The starting design is a 72-residue helical minibinder set against a CENP-V/GFA domain-containing protein from Gammaproteobacteria. All structures and changes in binding described here come from computer prediction, with no laboratory measurement.

Target sequence: MDQANQIEGGCQCGAVRYVVTGDPVVAAICHCSMCRRASAAPSVAWAMYPEGQVRFSKAPLKIYASSPEAQRGFCEVCGTQISFTASFLPGLIDITIGSLDDPEAVPPVLHSWHSKHLSWAEYADTLPRHPKLPPFE

Starting binder sequence: QPFLSPEKIRQIRALLSQMSEEDRKQAERLLEAIAEKEEESPFLDKAAIALIYYVGKKNKELARKIAEILFQ

Structure prediction before any mutation:
């Protein structure tokens, strides 16, 4: 039996469900304007996985091609934003941590595009805050 | 202007050769995606983070060397 950690998630209404196995490549909070607009939120927490670690069930995601390179998946019934995929991330899929049943299971380890953060939406953590591209420490 | 010079691409590819074949192939796909980008591409951060952290899951010191080259 596979003993890899399995966690589940899905949209608000239950029409879209998914299972994630194993650890993410990275989990990060993105402050860029595109993430902010797509989710109508000050920032978005993402967990990036190899595509083979994520299995969708029930209804498929509706896809918005946000650019020639990038696609955002969401529930067409309730609007919950679930995924980001792109040609510059071959074999990888970003999953919104907020759509996990237990978002505490995948804590972010950095903030990206922090130079774009909204001054009234501060996080209390002491994680690295990269203005744009993070150096690896 | 391309984000990575041919010299930086060669340096990073040489570092990736230390990885197993399976891990190297995936890391090279990520490097190739970065190599196609201009300096001011809006998605450079995601591509760079993906490469660095993918490598770092297997070899943290190798990931540090790659990050240094990417941002020098």
């Amino acid at each position: 039996m596979d003993q890899a950690n399995q966690i589940e998630g899905g949209c608000q209404c239950g029409a879209v469900r998914y299972v994630v196995t194993g650890d993410p490549v990275v989990a990060a909070i993105c402050h860029c304007s595109m993430c902010r607009r797509a989710s109508a939120a000050p920032s978005v927490a993402w967990a990036m996985y190899p595509e083979g670690q994520v299995r969708f069930s029930k209804a498929p995601l509706k896809i918005y091609a946000s650019s020639p390179e990038a696609q955002r998946g969401f529930c067409e019934v309730c609007g919950t934003q679930i995924s980001f995929t792109a040609s510059f991330l071959p074999g990888l899929i970003d999953i919104t941590i907020g759509s996990l049943d237990d978002p505490e299971a995948v804590p972010p380890v950095l903030h990206s595009w922090h130079s774009k953060h909204l001054s009234w939406a501060e996080y209390a953590d002491t994680l690295p805050r990269h203005p744009k591209l993070p150096p690896f420490e | 202007q391309p984000f990575l010079s041919p010299e930086k691409i060669r340096q990073i590819r040489a570092l990736l050769s230390q990885m197993s074949e399976e891990d190297r192939k995936q890391a090279e796909r990520l490097l190739e995606a970065i190599a196609e980008k201009e300096e001011e591409s809006p998605f450079l951060d995601k591509a760079a983070i993906a490469l660095i952290y993918y490598v770092g899951k297997k070899n943290k010191e190798l990931a540090r060397k790659i990050a240094e080259i990417l941002f020098q």

The binder's helix 2 lies along the target's loop from Phe88 to Pro90. Helix 3 reaches from that loop to the target's strand residues Val25, Val26 and Met48, while helix 4 meets the target's tail around Pro134. Every substitution below is in the binder, and each mutant is built on and compared with the baseline, the best design so far.

## Positions 53 and 71

What does Tyr53→Arg/Phe71→Tyr do? Tyr53 in helix 3 touches the target's Val25, Val26 and Leu110, and Phe71 in helix 4 covers its Leu133, Pro134 and Pro135.

Result: Predicted binding is weaker, and the baseline stays. Arg53 loses the target's Leu110, while Tyr71 hydrogen-bonds to the Pro134 backbone but leaves Pro135. A charged, flexible chain may suit this nonpolar patch less than a ring, though either substitution could be responsible.

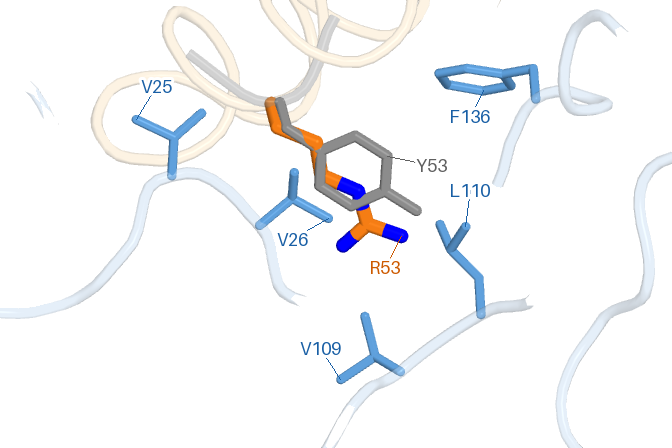
Tyr53→Arg near the target's Val25, Val26 and Leu110, with the old side chain gray, the new one orange and target residues blue. Dashes in these pictures mark polar contacts in a single prediction; the text follows the consensus of the predictions, so the two can differ.

## Positions 43 and 46

How does Phe43→Gln/Lys46→Ala fare? In helix 3, Phe43 contacts the target's Met34, Ala70, Phe84 and Phe88. Lys46 meets its Phe84, Phe88 and Leu89 and forms a salt bridge with Asp94.

Result: This mutant is predicted to bind better and becomes the baseline. Both new residues touch only the target's Phe88, and its Trp113 now meets binder Pro42 instead of Asp45. The thinner contacts do not explain the gain.

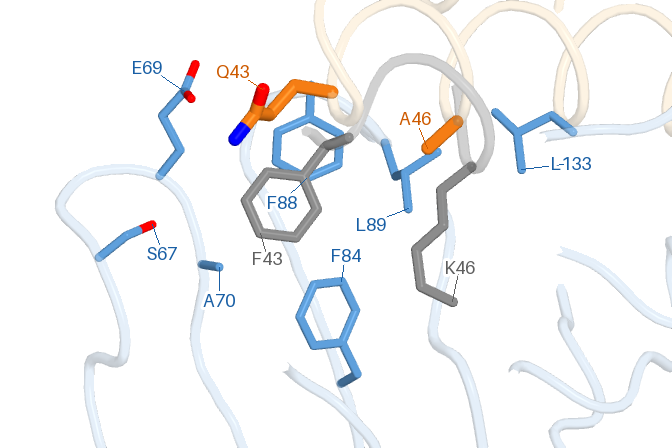
Phe43→Gln/Lys46→Ala beside the target's Phe84, Phe88 and Leu89.

## Positions 26 and 49

What follows from Gln26→Leu/Ile49→Phe? Gln26 in helix 2 hydrogen-bonds to the backbone of the target's Pro90, and Ile49 in helix 3 now touches just its Pro134.

Result: The pair is predicted to stabilize the complex, and both are carried forward. Leu26 nestles against the target's Pro50, Gly91 and Leu92, while Phe49 spans its Val26, Leu110, Leu133 and Pro134. Together they probably bury enough nonpolar surface to outweigh the lost hydrogen bond.

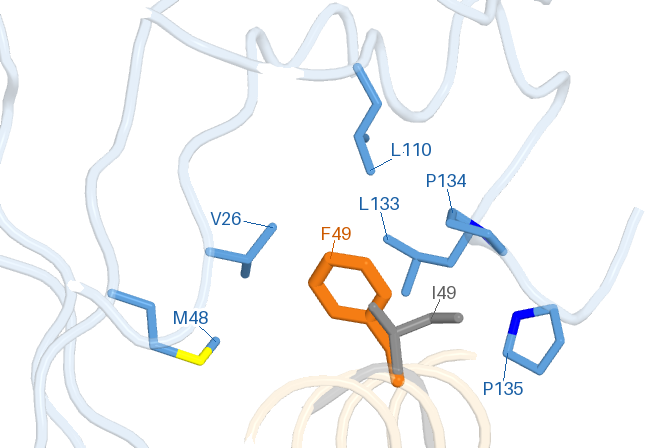
Ile49→Phe among the target's Val26, Met48, Leu110, Leu133 and Pro134.

## Positions 26 and 48

What happens with Leu26→Glu/Ala48→Glu? Leu26 rests against the target's Pro50, Gly91 and Leu92, and Ala48 in helix 3 touches its Phe136.

Result: By the model, this mutant is far less likely to bind, and it is dropped. It finds no reliable placement, so its contacts are unknown. Both glutamates would face nonpolar surfaces, where shedding water from a charge is probably costly.

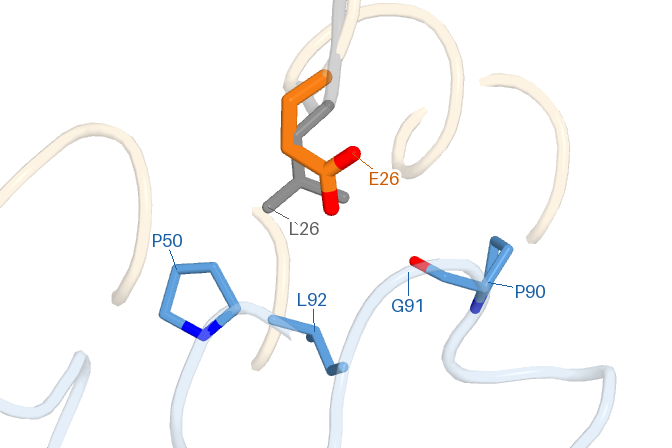
Leu26→Glu laid onto the earlier design's pose, near the target's Pro50, Gly91 and Leu92.

## Positions 52 and 68

What is the effect of Ile52→Thr/Glu68→Ser? Neither Ile52 in helix 3 nor Glu68 in helix 4 touches the target consistently.

Result: Predicted binding is stronger, making this the new baseline. Thr52 meets the target's Phe136, while Ser68 makes no lasting contact. Binder Arg64 also reaches Phe136 and hydrogen-bonds to the target's Glu137 backbone, and binder Phe49 gains the target's Met48. The smaller side chains may let the target's tail settle closer, but neither can be credited alone.

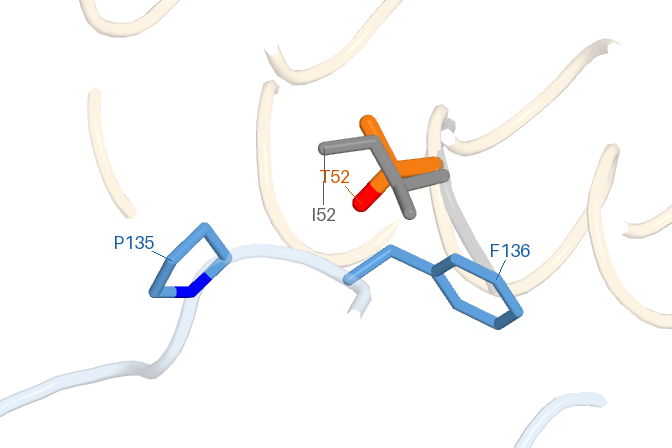
Ile52→Thr next to the target's Pro135 and Phe136.

## Positions 30 and 53

What comes of Leu30→Met/Tyr53→Ile? Leu30 in helix 2 contacts the target's Leu89, Pro90 and Leu92, and Tyr53 now spans its Val26, Leu110 and Phe136.

Result: The mutant is predicted to bind much worse and is set aside. Met30 retains only the target's Leu92, and Ile53 touches only its Val25. Binder Phe49 and Ala50 both lose the target's Met48. Since the replacements are nonpolar too, shape and reach probably matter here.

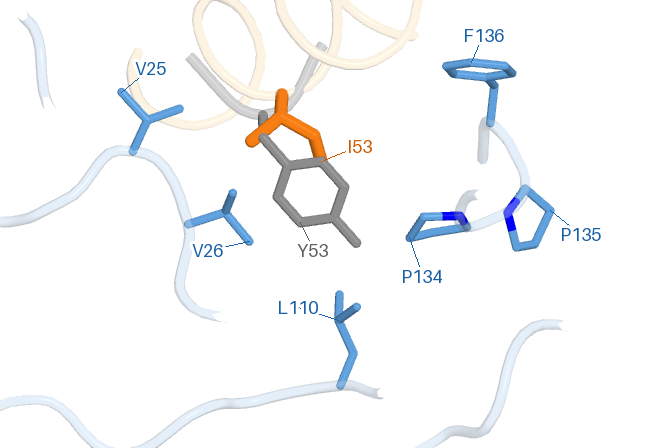
Tyr53→Ile with the target's Val25, Val26, Leu110 and Phe136.

## Positions 37 and 53

How does the complex respond to Lys37→Asn/Tyr53→Ser? Lys37, in a binder loop, forms a salt bridge with the target's Glu69, while Tyr53 touches its Val26, Leu110 and Phe136.

Result: Predicted binding is far weaker, so the baseline holds. Asn37 has no stable partner, and Ser53 keeps only the target's Val26. Serine is probably too small to replace the ring, although the missing salt bridge may contribute.

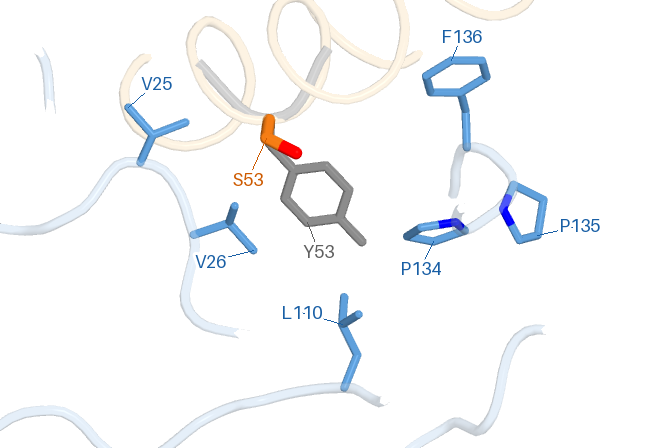
Tyr53→Ser near the target's Val26, Leu110 and Phe136.

## Positions 3 and 54

What does Phe3→Tyr/Tyr54→Phe change? Phe3, in the binder's opening loop, has no regular target contact, and Tyr54 in helix 3 leans on the target's Val25.

Result: Predicted binding is about the same, and the baseline is kept. Tyr3 still has no partner and Phe54 still meets the target's Val25, though binder Phe49 loses the target's Met48. The hydroxyl at position 54 appears dispensable.

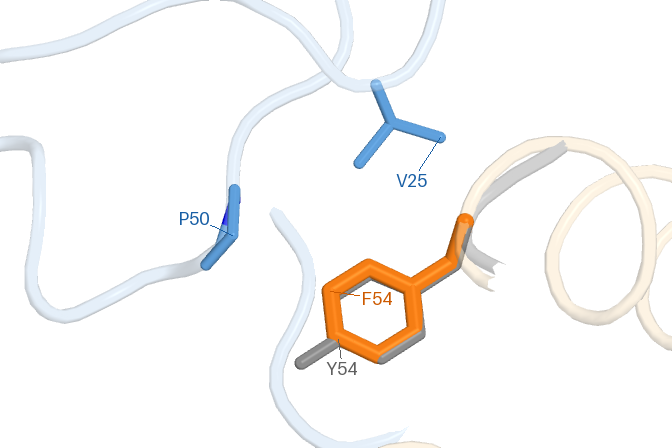
Tyr54→Phe beside the target's Val25 and Pro50.

## Positions 43 and 71

Where does Gln43→Lys/Phe71→Ile lead? Gln43 touches the target's Phe88, and Phe71 its Pro135.

Result: The mutant is predicted to bind about as well as the baseline, which remains. Both contacts survive. Lys43 adds a salt bridge with the target's Glu69 while binder Lys37 loses its own, so one bridge may simply replace the other.

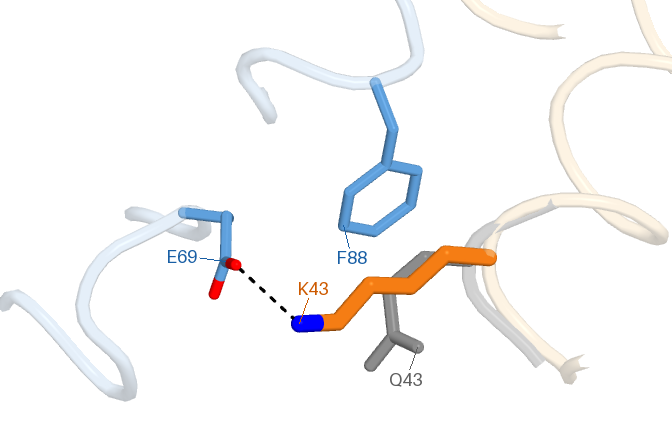
Gln43→Lys with the target's Glu69 and Phe88.

## Positions 43 and 52

What about Gln43→Ile/Thr52→Leu? Gln43 sits against the target's Phe88, and Thr52 against its Phe136.

Result: These substitutions are predicted to destabilize the complex greatly and are discarded. No dependable binding arrangement emerges, leaving the cause unclear. Leucine might crowd the target's tail, but earlier baselines had nonpolar residues at both positions, so nonpolar character alone is an unlikely explanation.

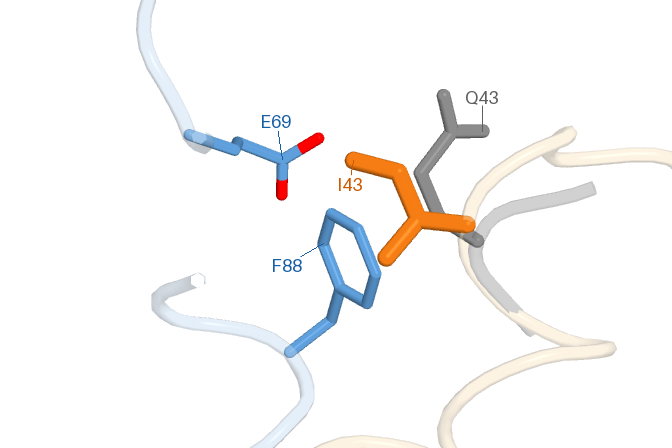
Gln43→Ile overlaid on the earlier design's pose, near the target's Glu69 and Phe88.

## Positions 26 and 49

How does Leu26→Val/Phe49→Tyr perform? Leu26 now contacts the target's Pro50 and Gly91, and Phe49 its Val26, Met48, Leu133 and Pro134.

Result: The model makes this mutant less likely to bind, and the baseline stands. Valine at 26 loses steady contact, probably because it is too short. Tyr49 keeps the old partners except the target's Met48. This pair alone cannot show which loss matters.

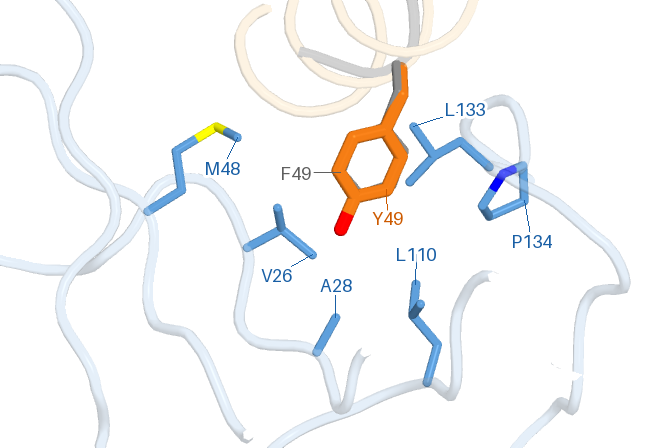
Phe49→Tyr among the target's Val26, Met48, Leu133 and Pro134.

## Positions 43 and 49

What results from Gln43→Asn/Phe49→Leu? Gln43 meets the target's Phe88, while Phe49 bridges its Val26, Met48, Leu133 and Pro134.

Result: Predicted binding is much weaker, and neither substitution is kept. Asn43 holds the target's Phe88 and adds a hydrogen bond to Glu69, but Leu49 retains only Pro134. Losing the ring's link between the target's strands and tail is the likelier cause.

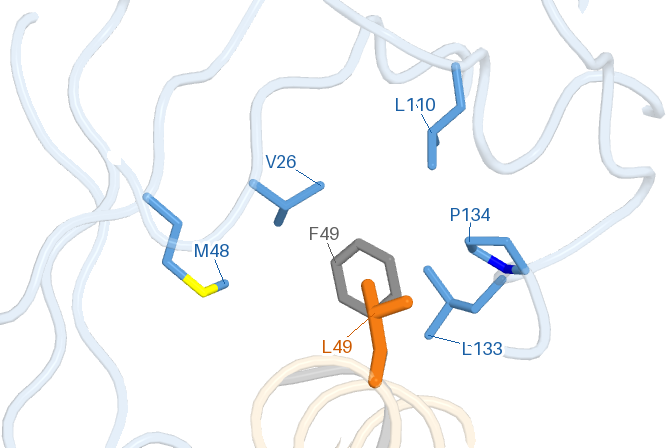
Phe49→Leu near the target's Val26, Met48, Leu133 and Pro134.

## Positions 26 and 33

What does Leu26→Lys/Ala33→Val bring? In helix 2, Leu26 touches the target's Pro50 and Gly91, and Ala33 its Phe88 and Pro90.

Result: This mutant is predicted to bind far worse and is not adopted. The binder shifts, leaving Lys26 without a steady partner and Val33 only grazing the target's Phe88. Binder Arg29 and Leu30 also lose contacts with the target's Leu89 to Leu92. The charge, the added bulk or both may push helix 2 away.

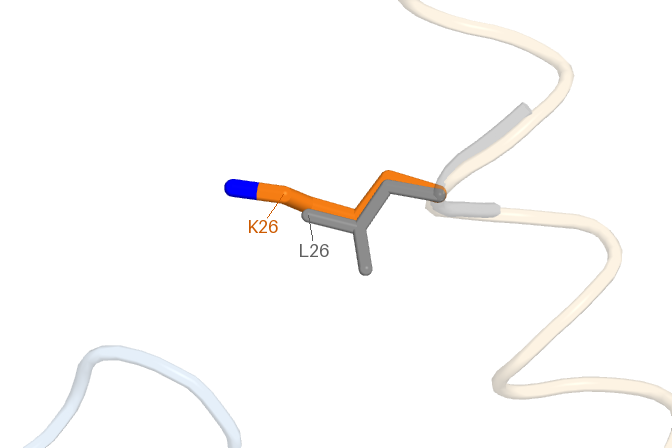
Leu26→Lys with the old binder laid onto the new pose and no target residue near enough to draw.

## Positions 49 and 60

What is the outcome of Phe49→Leu/Lys60→Glu? Phe49 contacts the target's Val26, Met48, Leu133 and Pro134, and Lys60 in helix 4 lies against its Phe136.

Result: A large destabilization of the complex is predicted, so the baseline continues. Leu49 again keeps only the target's Pro134, Glu60 just brushes its Phe136, and binder Tyr53 loses the target's Leu110. A similar drop with a different companion substitution points toward Leu49, though Glu60 may add to it.

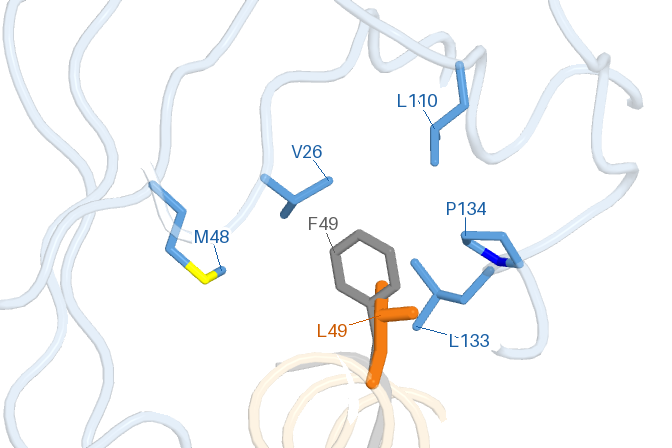
Phe49→Leu with the target's Val26, Met48, Leu110 and Pro134.

## Positions 43 and 49

How does Gln43→Glu/Phe49→Tyr compare? Gln43 touches the target's Phe88, and Phe49 its Val26, Met48, Leu133 and Pro134.

Result: Predicted binding is essentially unchanged, as is the baseline. Glu43 keeps the target's Phe88 despite the like charge of nearby Glu69, and Tyr49 preserves all of phenylalanine's contacts. Either ring seems to serve, suggesting that valine at 26 was the main liability in Leu26→Val/Phe49→Tyr.

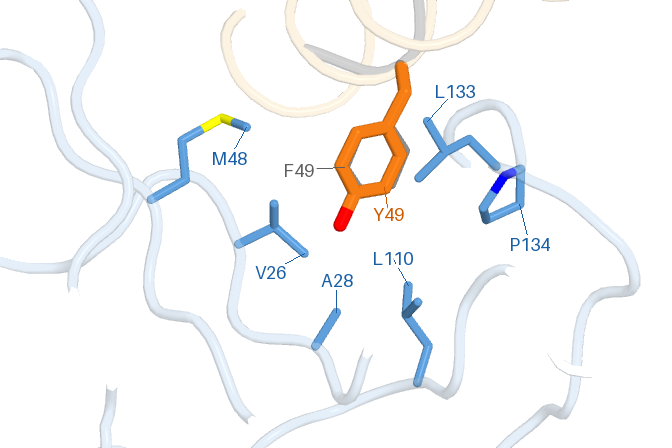
Phe49→Tyr beside the target's Val26, Met48, Leu133 and Pro134.

## Positions 29 and 47

What happens with Arg29→Glu/Ala47→Leu? Arg29 in helix 2 rests on the target's Pro90, and Ala47 in helix 3 only skims its Phe88 and Leu89.

Result: The mutant is predicted to bind worse and is left behind. Glu29 keeps the target's Pro90, and Leu47 meets its Leu89. However, binder Leu30, Ala33 and Lys37 lose the target's Leu89, Phe88 and Glu69, respectively. The larger leucine may displace helix 2, though the charge reversal could also matter.

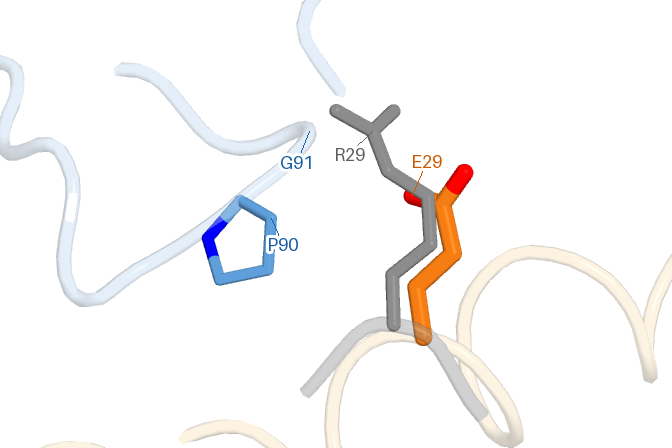
Arg29→Glu near the target's Pro90 and Gly91.

## The overall best design

The best design carries Gln26→Leu/Phe43→Gln/Lys46→Ala/Ile49→Phe/Ile52→Thr/Glu68→Ser. It is predicted to bind far better than the start, with a confidently modelled interface.

Final binder sequence: QPFLSPEKIRQIRALLSQMSEEDRKLAERLLEAIAEKEEESPQLDAAAFALTYYVGKKNKELARKIASILFQ

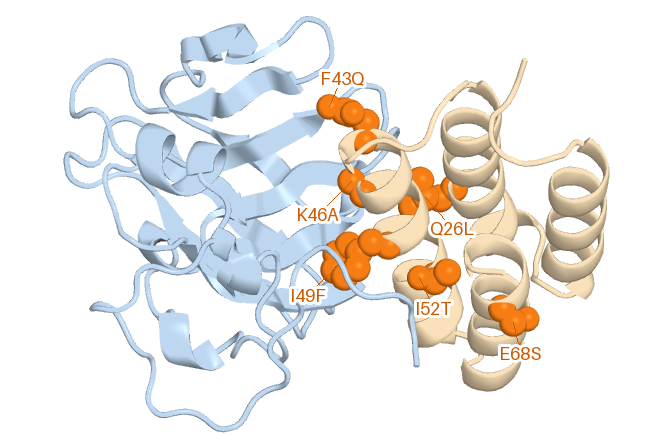
The whole final complex, with the target pale blue, the binder pale orange and side chains that differ from the start as orange spheres.

## What this target wants

Substitutions came in pairs, so preferences at single positions are inferences. The predictions favor a largely nonpolar interface centered on aromatic rings at binder positions 49 and 53. Phenylalanine or tyrosine at 49 links the target's Val26 and Met48 to its Leu133 and Pro134, while Tyr53 spans its Val26, Leu110 and Phe136.

Along the target's loop from Phe88 to Leu92, they favor binder Leu26 and Leu30, with small alanines at 33, 46 and 47. Binder Thr52, Lys60 and Arg64 gather around the target's Phe136. The edges look more forgiving: binder position 43 accepts glutamine, lysine or glutamate, 54 accepts phenylalanine, and 71 accepts isoleucine.

The predictions argue against charged or shortened side chains at binder position 26, leucine at 49, and arginine, isoleucine or serine at 53. They also suggest caution with a charge at 48 and extra bulk at 33, 47 or 52. Added polar contacts with the target's Glu69 bring no predicted gain in these mutants, so preserving the nonpolar fit comes first.